# Nanobody variants against a bacterial DUF86 domain-containing protein

The target is a DUF86 domain-containing protein from bacteria.

Target sequence: MLGTGLRPIIGREELHQADRAKLIPHIEYLEKELPFFEIYEREIDWKVYQSQRSKRLEVERWIECLINTTLDISKMFLTIKGEEIPETSREVLFKTGSGIYDKEEEAEAFSELAKIRNTLAHRYLDIKWQDIKRFFQVVPKLYPAFLDYIKKELER

Starting nanobody, numbered sequentially along the chain: QVQLVESGGGLVQAGGSLRLSCAASGYTKVIIDMGWFRQAPGKEREGVAAMYRITGSTLYADSVKGRFTISRDKGKNTVYLQMDSLKPEDTATYYCAAEVATPSREIEIQWGQGTQVTVSS

Here is the predicted structure of the unmutated complex.
């Protein structure tokens, strides 16, 4: 079988600057990974999360990777824009989100991704589970606008 | 299991337009992106346009940019290819394709049966 994704088969836009080239793989990672929330949301309820260590660790790692990638994009984007990078991950995400979302509550929800990532280091499953459910709710609400905005700003 | 059904192909004069549609059905696999490929006789299959499912972000082959537009129905797994300013070199069998994730996390490409587009000069 030739190729495993549609993007590598279809030509890509010419990269205009080195800064844009650094961001494109991160954006592509999110584009391809985000749909997996449907598998995790369907397969993992509280009973499964409690009892099935392999599925628990898989979904936790998936969320962590998505949030870390989101943070990396946010930091690189702020740098490209000539903005100061805040010291905390929460502040980085809030500053980035404030430029994207019209409603402050959406920018606040975007900044909460940093809290969710930190919660995944806890050993208390019920605490982690609540934040995992919140992450599933955030995916379809916040990520499309985030990625659309970043892509459009990079084309300017 | 995802099934892809194309429609909208046909014969058109150069400069004309056609709109292809592709409906995806099935719910055991998760669609990552959907798009269109084409294959002219004696040539390799080539990508035409694609759209990521979650973001709606689009990609186009250079040869069709500005002439073709991929779009979708809100809330459905149906994509369309609006083909304007058609040229004889656009003559090909057009295939709908979807990149899908299986329950075991395997990535597969699912193909439709194809629909013929013929552009006469």
């Amino acid at each position: 079988m030739l190729g495993t994704g549609l993007r590598p088969i279809i030509g890509r836009e010419e990269l205009h600057q080195a800064d844009r080239a650094k961001l494109i793989p991160h954006i592509e990672y999110l584009e391809k990974e985000l749909p997996f929330f449907e598998i995790y949301e369907r397969e993992i309820d509280w009973k499964v999360y409690q009892s099935q260590r392999s599925k628990r660790l898989e979904v936790e790692r998936w969320i962590e990777c998505l949030i870390n990638t989101t943070l990396d994009i946010s930091k690189m984007f702020l740098t490209i824009k000539g903005e100061e990078i805040p010291e905390t991950s929460r502040e980085v995400l809030f500053k980035t989100g404030s430029g994207i979302y019209d409603k402050e509550e959406e920018a606040e929800a975007f900044s909460e991704l940093a809290k969710i990532r930190n919660t995944l280091a806890h050993r208390y499953l019920d605490i982690k589970w609540q934040d995992i459910k919140r992450f599933f709710q955030v995916v379809p609400k916040l990520y499309p606008a985030f990625l659309d905005y970043i892509k459009k700003e990079l084309e300017r | 299991q995802v099934q892809l059904v194309e429609s909208g192909g046909g014969l058109v004069q150069a400069g004309g337009s056609l709109r292809l549609s592709c409906a995806a059905s099935g719910y055991t696999k998760v669609i990552i992106d959907m798009g269109w490929f084409r294959q002219a006789p004696g040539k390799e299959r080539e990508g035409v346009a694609a759209m990521y499912r979650i973001t709606g972000s689009t990609l186009y082959a250079d040869s069709v940019k500005g002439r073709f537009t991929i779009s979708r129905d809100k809330g459905k797994n149906t994509v369309y290819l609006q083909m304007d300013s058609l040229k004889p070199e656009d003559t090909a069998t057009y295939y709908c394709a979807a990149e899908v994730a299986t329950p075991s996390r395997e990535i597969e490409i699912q193909w439709g049966q194809g629909t013929q587009v013929t552009v006469s000069s």

All structures and changes in binding described here are computed predictions, not experimental observations.

## 1. Asp33Ser + Ile54Phe

Asp33Ser + Ile54Phe is computed to be favorable, and this variant becomes the incumbent. In the nanobody's CDR2, Ile54 lies against target Leu34 and Pro35. Phe54 keeps both and extends to Val139 and Pro144, plausibly because a broad ring covers more of this nonpolar patch. In CDR1, Ser33 gives up the aspartate's contact with target Leu6, and nanobody Arg53 loses its salt bridge to target Glu38. The ring is the likelier source of the gain, though the mutations are not separated.

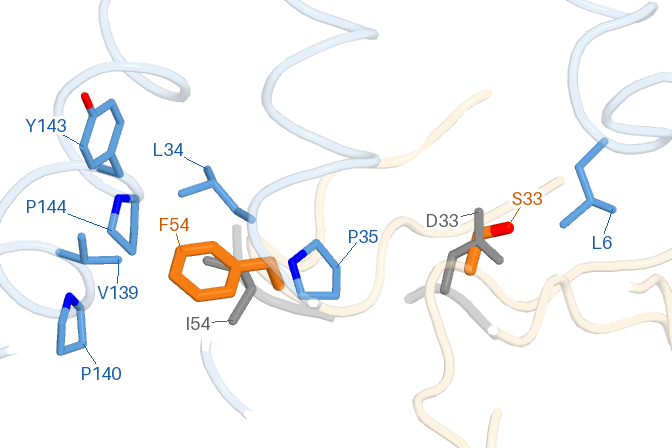
Ile54Phe and Asp33Ser, with old side chains in gray, new ones in orange, and target residues including Leu6, Leu34, Pro35, Val139 and Pro144 in blue. The close-ups each come from a single predicted structure, whose polar contacts are dashed; the discussion ignores those that don't recur across predictions.

## 2. Ser33Asp + Gly35Phe

Ser33Asp + Gly35Phe is predicted to destabilize the complex severely. Neither CDR1 position has a persistent target contact in the incumbent, and the variant cannot be placed reliably. Since the starting nanobody accommodates Asp33, suspicion falls on Phe35, which may crowd a space that only had to hold glycine.

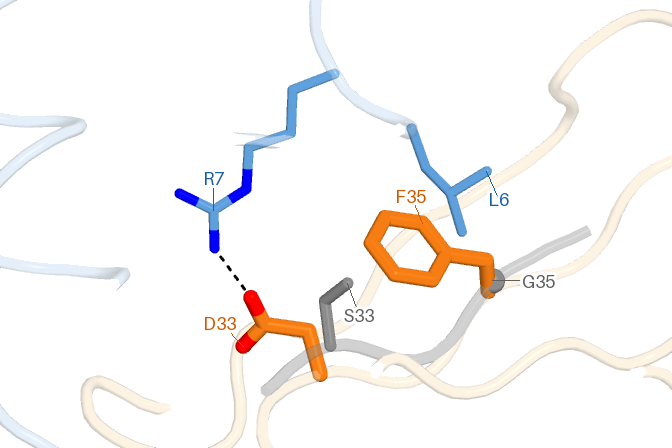
Gly35Phe and Ser33Asp, shown with target Leu6 and Arg7.

## 3. Tyr52Phe + Arg105Tyr

With Tyr52Phe + Arg105Tyr, the nanobody is less likely to bind, by the model. Arg105 in CDR3 rests against target Phe36 and Ile39 and forms salt bridges with Glu43 and Glu58; the neutral tyrosine retains only Phe36. In CDR2, Phe52 still meets target Glu31 but loses Lys32. Nanobody Arg53 regains its bridge to target Glu38, apparently too little to offset these losses.

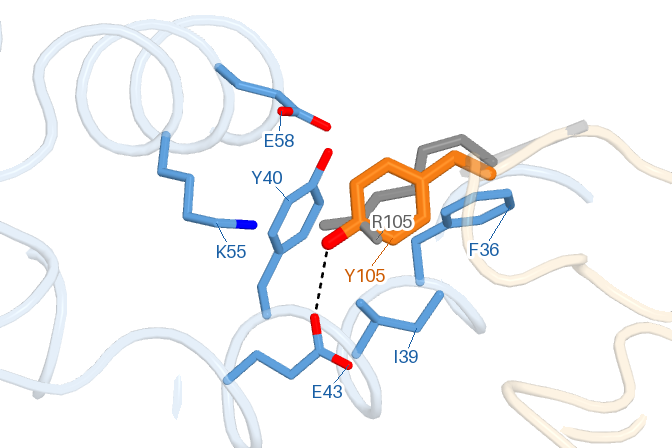
Arg105Tyr among target Phe36, Ile39, Glu43 and Glu58.

## 4. Phe54Tyr + Ala97Asp

The pair Phe54Tyr + Ala97Asp is computed to be unfavorable. Tyr54 stays on target Leu34, Pro35 and Pro144, and trades nonpolar contact with Val139 for a hydrogen bond to its backbone. The nanobody shifts, its Ser57 gaining a hydrogen bond to target Glu31 while its Ile107 leaves target Phe36. Position 97 has no regular target contact before or after, but a charge at the base of CDR3 could disturb the loop, so the hydroxyl cannot be blamed alone.

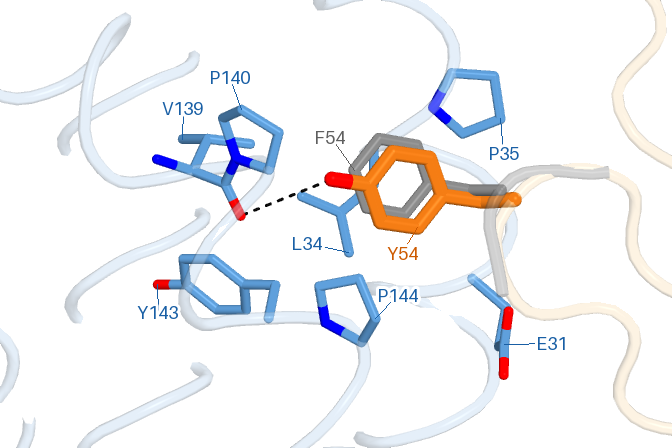
Phe54Tyr beside target Leu34, Pro35, Val139 and Pro144.

## 5. Val30Glu + Ser33Phe

Val30Glu + Ser33Phe is predicted to be very harmful. Val30 in CDR1 sits against target Pro35, Glu38 and Ile39, so a glutamate would bring negative charge to a largely nonpolar spot beside another acid. Phe33 adds bulk where serine has no lasting target contact. Either could be responsible, and the model offers no dependable arrangement to inspect.

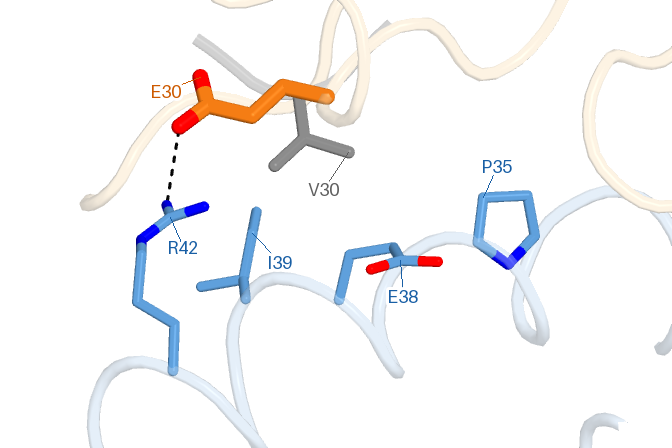
Val30Glu near target Pro35, Glu38, Ile39 and Arg42.

## 6. Glu99Tyr + Ile109Gln

The model finds Glu99Tyr + Ile109Gln unfavorable. Glu99 in CDR3 forms a salt bridge with target Lys32, and tyrosine supplies no stable contact in its place. Position 109 stays clear of the target with either side chain. As the nanobody shifts, its Tyr52 also loses target Lys32, and its Arg105 loses target Ile39 and Glu43. This suggests that the charge pair helps hold the surrounding interface in register.

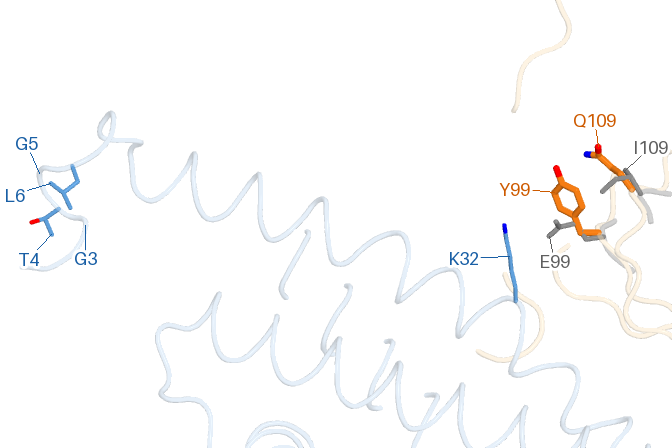
Glu99Tyr and Ile109Gln, with target Lys32 and the stretch from Gly3 to Leu6.

## 7. Lys29Ser + Ser104Gly

Lys29Ser + Ser104Gly is predicted to stabilize the complex, and both mutations join the incumbent. Neither position, in CDR1 and CDR3 respectively, engages the target consistently before or after. Nanobody Arg53 recovers its salt bridge to target Glu38, but that also happens in variant 3, so the contacts hardly explain the gain. An indirect effect on loop shape is possible.

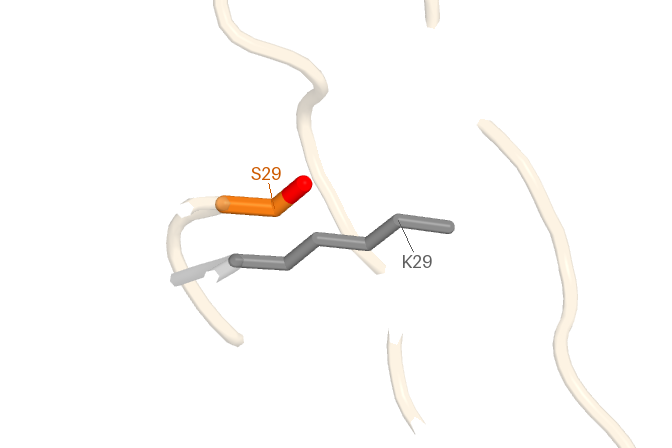
Lys29Ser, with no target residue near enough to be drawn.

## 8. Val30Ser + Ser33Lys

A nanobody carrying Val30Ser + Ser33Lys is much less likely to bind, by the model. Val30 covers target Pro35 and Ile39, whereas the small, polar serine only grazes Ile39. Lys33 finds no partner and forfeits the serine's faint contact with target Leu2. The binding position shifts: nanobody Arg105 gains a hydrogen bond to target Tyr40, but nanobody Glu99 parts from target Lys32. Lost nonpolar cover and a broken salt bridge probably both contribute.

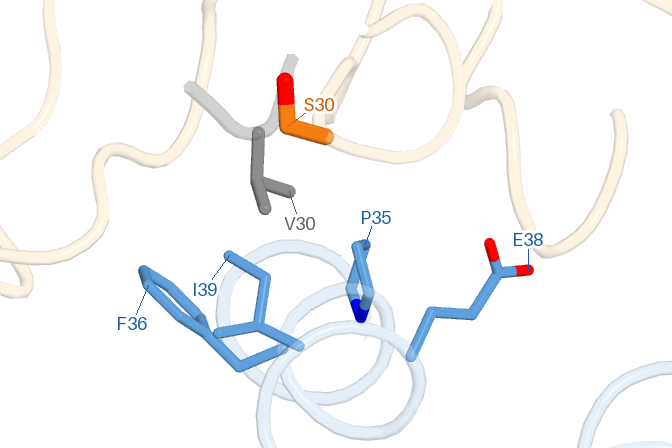
Val30Ser facing target Pro35, Phe36, Glu38 and Ile39.

## 9. Val30Tyr + Phe54Leu

Val30Tyr + Phe54Leu is computed to be strongly unfavorable. Tyr30 keeps target Ile39 and hydrogen-bonds to Arg42 but leaves Pro35. Leu54 holds target Leu34 and Pro144 while losing Val139 and, again, Pro35. Elsewhere, nanobody Arg105 picks up target Tyr40, but the Ile32 contact with target Lys32 and the Arg53 bridge to target Glu38 both disappear. Uncovering the proline from both sides may cost more than the new hydrogen bond returns.

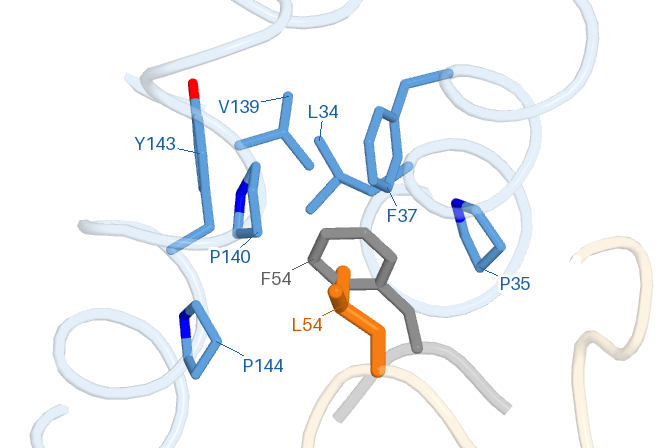
Phe54Leu against target Leu34, Pro35, Val139 and Pro144.

## 10. Phe54Thr + Ala97Ile

The combination Phe54Thr + Ala97Ile is predicted to be harmful. Of the target patch under Phe54, the short threonine reaches only Leu34. Ile97 makes a new contact with target Met1, and the backbone of nanobody Thr28 hydrogen-bonds to target Arg42. These peripheral additions seem a poor exchange for the ring's coverage of target Pro35, Val139 and Pro144.

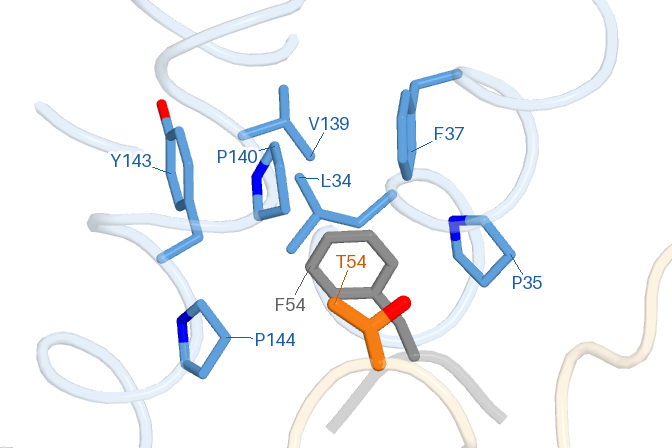
Phe54Thr with target Leu34, Pro35, Val139 and Pro144.

## 11. Ile32Trp + Phe54Tyr

For Ile32Trp + Phe54Tyr, the prediction is a large destabilization of the complex. Ile32 in CDR1 leans on target Lys32, and Phe54 occupies the patch around target Leu34; after mutation, the model settles on no credible binding mode. Tyr54 still allows a modelled complex in variant 4, which hints that tryptophan is too bulky for position 32.

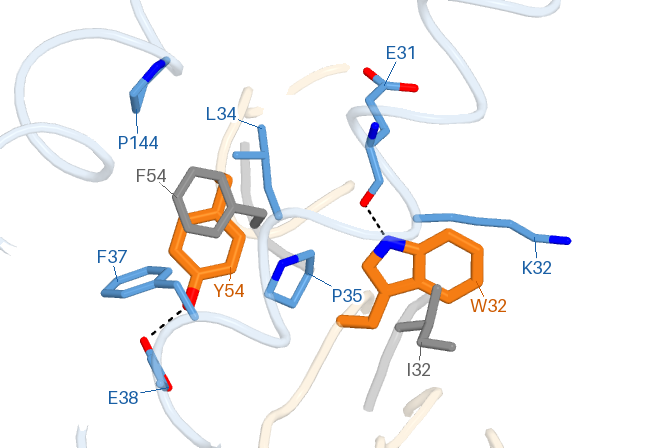
Phe54Tyr and Ile32Trp, near target Glu31, Lys32, Leu34 and Pro35.

## 12. Arg53His + Glu99Asp

Arg53His + Glu99Asp is unfavorable in the computation. His53, shorter than arginine and mostly neutral, merely brushes target Glu38 where there was a salt bridge. Asp99 keeps the negative charge, yet it contacts target Leu2 instead of pairing with Lys32. Both bridges go together, so their costs cannot be separated, but the aspartate suggests that reach matters as well as charge.

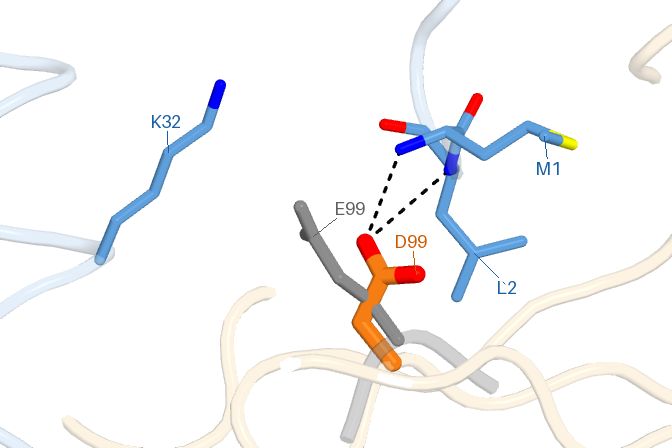
Glu99Asp alongside target Met1, Leu2 and Lys32.

## 13. Ile32Arg + Phe54Leu

By the model, Ile32Arg + Phe54Leu makes the nanobody far less likely to bind. Arginine would put a positive charge where isoleucine meets target Lys32, inviting repulsion, while leucine offers the target's Leu34 patch less surface than the ring does. These are inferences from the incumbent, because the variant's placement is too uncertain to read contacts from.

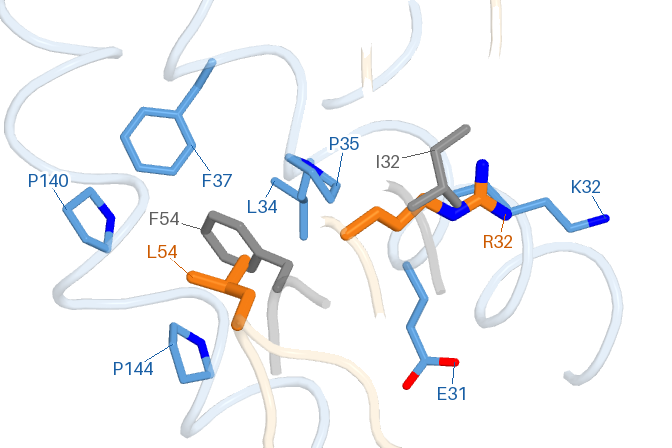
Phe54Leu and Ile32Arg, with target Lys32, Leu34, Pro35 and Pro144.

## 14. Ile31Thr + Tyr52Asp

Ile31Thr + Tyr52Asp is computed to be highly unfavorable, and no trustworthy complex emerges. Ile31 in CDR1 has only glancing contact with target Pro35, whereas Tyr52 lies across target Glu31 and Lys32. Aspartate would remove that aromatic surface and set an acid near the glutamate, making it the more probable culprit.

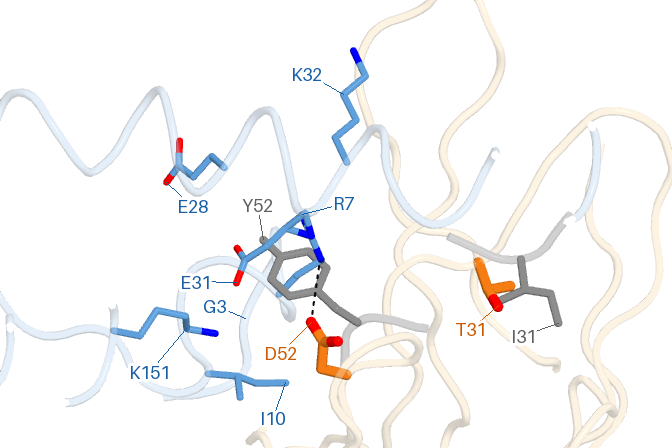
Tyr52Asp and Ile31Thr, shown with target Glu28, Glu31, Lys32 and Lys151.

## 15. Val30Gly + Tyr52Val

Val30Gly + Tyr52Val is predicted to do great harm, leaving the nanobody without a well-defined position on the target. Glycine has no side chain to cover target Pro35 and Ile39, and valine is probably too short to span target Glu31 and Lys32. No charge is introduced, so lost surface is a reasonable explanation, perhaps with a looser CDR1.

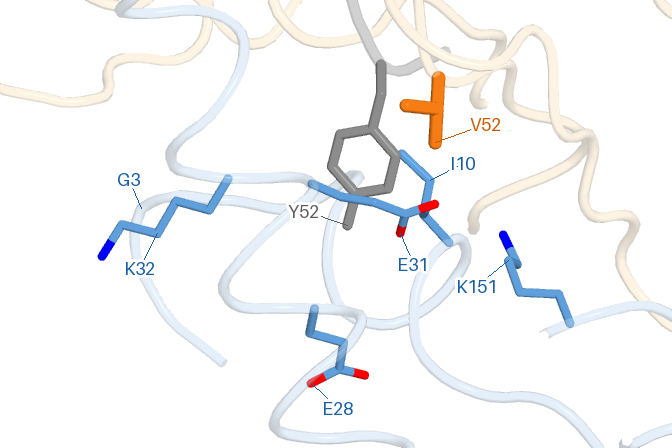
Tyr52Val near target Glu28, Glu31 and Lys32.

## 16. Ala101Gly + Pro103Trp

Ala101Gly + Pro103Trp is predicted to be helpful, and the incumbent takes on both CDR3 mutations. Pro103 has no sustained target contact, but Trp103 nestles among target Ile39, Tyr40, Glu43, Ile44, Lys55, Glu58 and Val59 and hydrogen-bonds to Glu43. The indole suits such a mixed pocket, offering a large nonpolar face and an NH donor.

Gly101 only skims target Phe36 and Ile39, where alanine sat against Phe36. Nanobody Val30 now reaches that phenylalanine, and the Gly104 backbone hydrogen-bonds to target Glu58. Nanobody Arg105 loses its bridges to target Glu43 and Glu58, so filling the pocket seems to outweigh them, although the glycine may also help the loop fit.

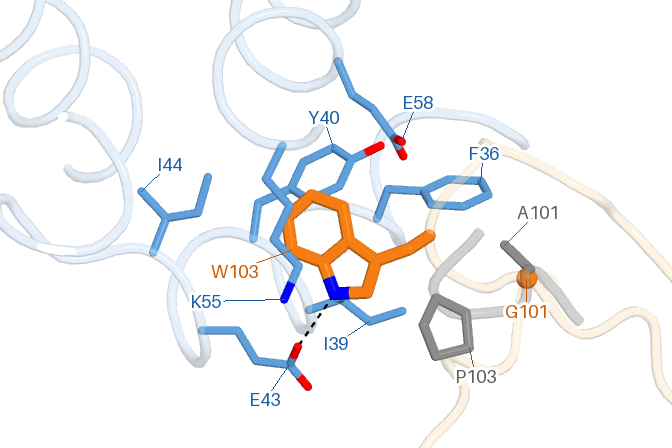
Pro103Trp and Ala101Gly, with the old binder laid onto the new pose, among target Phe36, Ile39, Tyr40, Glu43, Ile44, Lys55 and Glu58.

## 17. Thr55Gln + Ile107Trp

Thr55Gln + Ile107Trp is predicted to destabilize the complex. Thr55 in CDR2 hydrogen-bonds to target Glu31 and touches Leu147; the longer glutamine keeps Leu147 but bonds to the Pro144 backbone, while nanobody Ser57 takes up Glu31. In CDR3, Trp107 abandons the isoleucine's contact with target Phe36 and scarcely reaches Lys32. Nanobody Ile32 also slips off target Pro35. With hydrogen bonds mostly exchanged, the lost nonpolar contacts are the likelier cost.

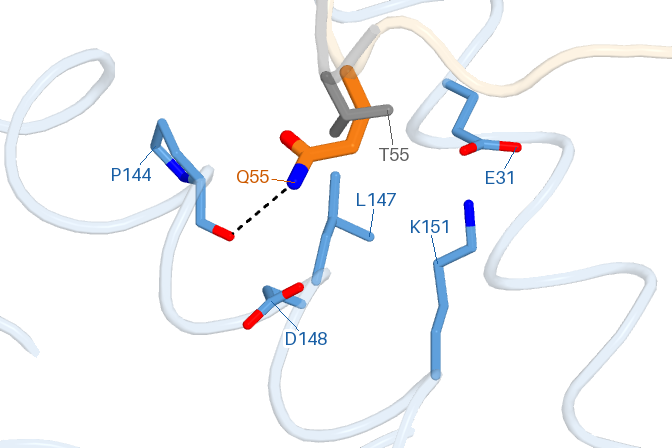
Thr55Gln beside target Glu31, Pro144, Leu147 and Lys151.

## The final design

Variant 16 is the best overall, carrying Lys29Ser + Asp33Ser + Ile54Phe + Ala101Gly + Pro103Trp + Ser104Gly. Its interface is modelled with confidence, and it is predicted to be far more likely to bind than the starting nanobody.

Final sequence: QVQLVESGGGLVQAGGSLRLSCAASGYTSVIISMGWFRQAPGKEREGVAAMYRFTGSTLYADSVKGRFTISRDKGKNTVYLQMDSLKPEDTATYYCAAEVGTWGREIEIQWGQGTQVTVSS

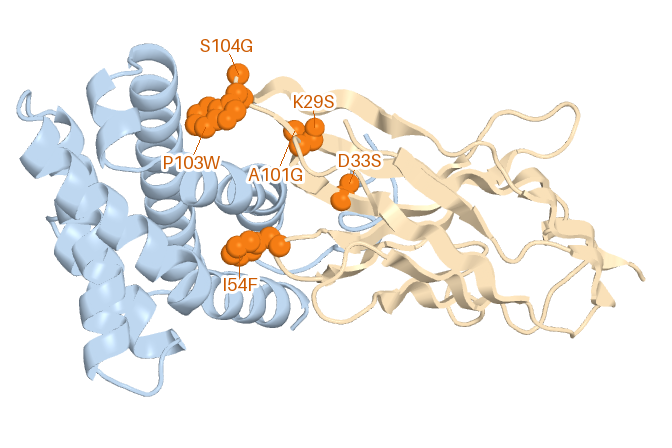
The whole final complex, with the target in pale blue, the binder in pale orange and side chains that differ from the start as orange spheres.

## What this target wants

Because mutations come in pairs, individual preferences are inferred. The predictions favor a nanobody with phenylalanine at 54 over target Leu34, Pro35, Val139 and Pro144, and tryptophan at 103 in the pocket around target Tyr40, Ile44 and Val59. Between them, compact aliphatic residues at nanobody positions 30, 32 and 107 cover the target helix bearing Pro35, Phe36 and Ile39, while nanobody Tyr52 spans target Glu31 and Lys32.

The favored polar pairings are nanobody Glu99 with target Lys32, Arg53 with target Glu38, Thr55 with target Glu31, and Ser57 with target Lys151. In the final model, nanobody Arg105 pairs with target Glu33 and hydrogen-bonds to Tyr29, although it lies near the like charge of target Arg61.

The predictions argue against shrinking nanobody positions 52 or 54, replacing Val30, putting bulk or positive charge at 32, crowding 33 or 35, and shortening Glu99. Extra hydrogen bonds do not appear to make up for lost nonpolar coverage.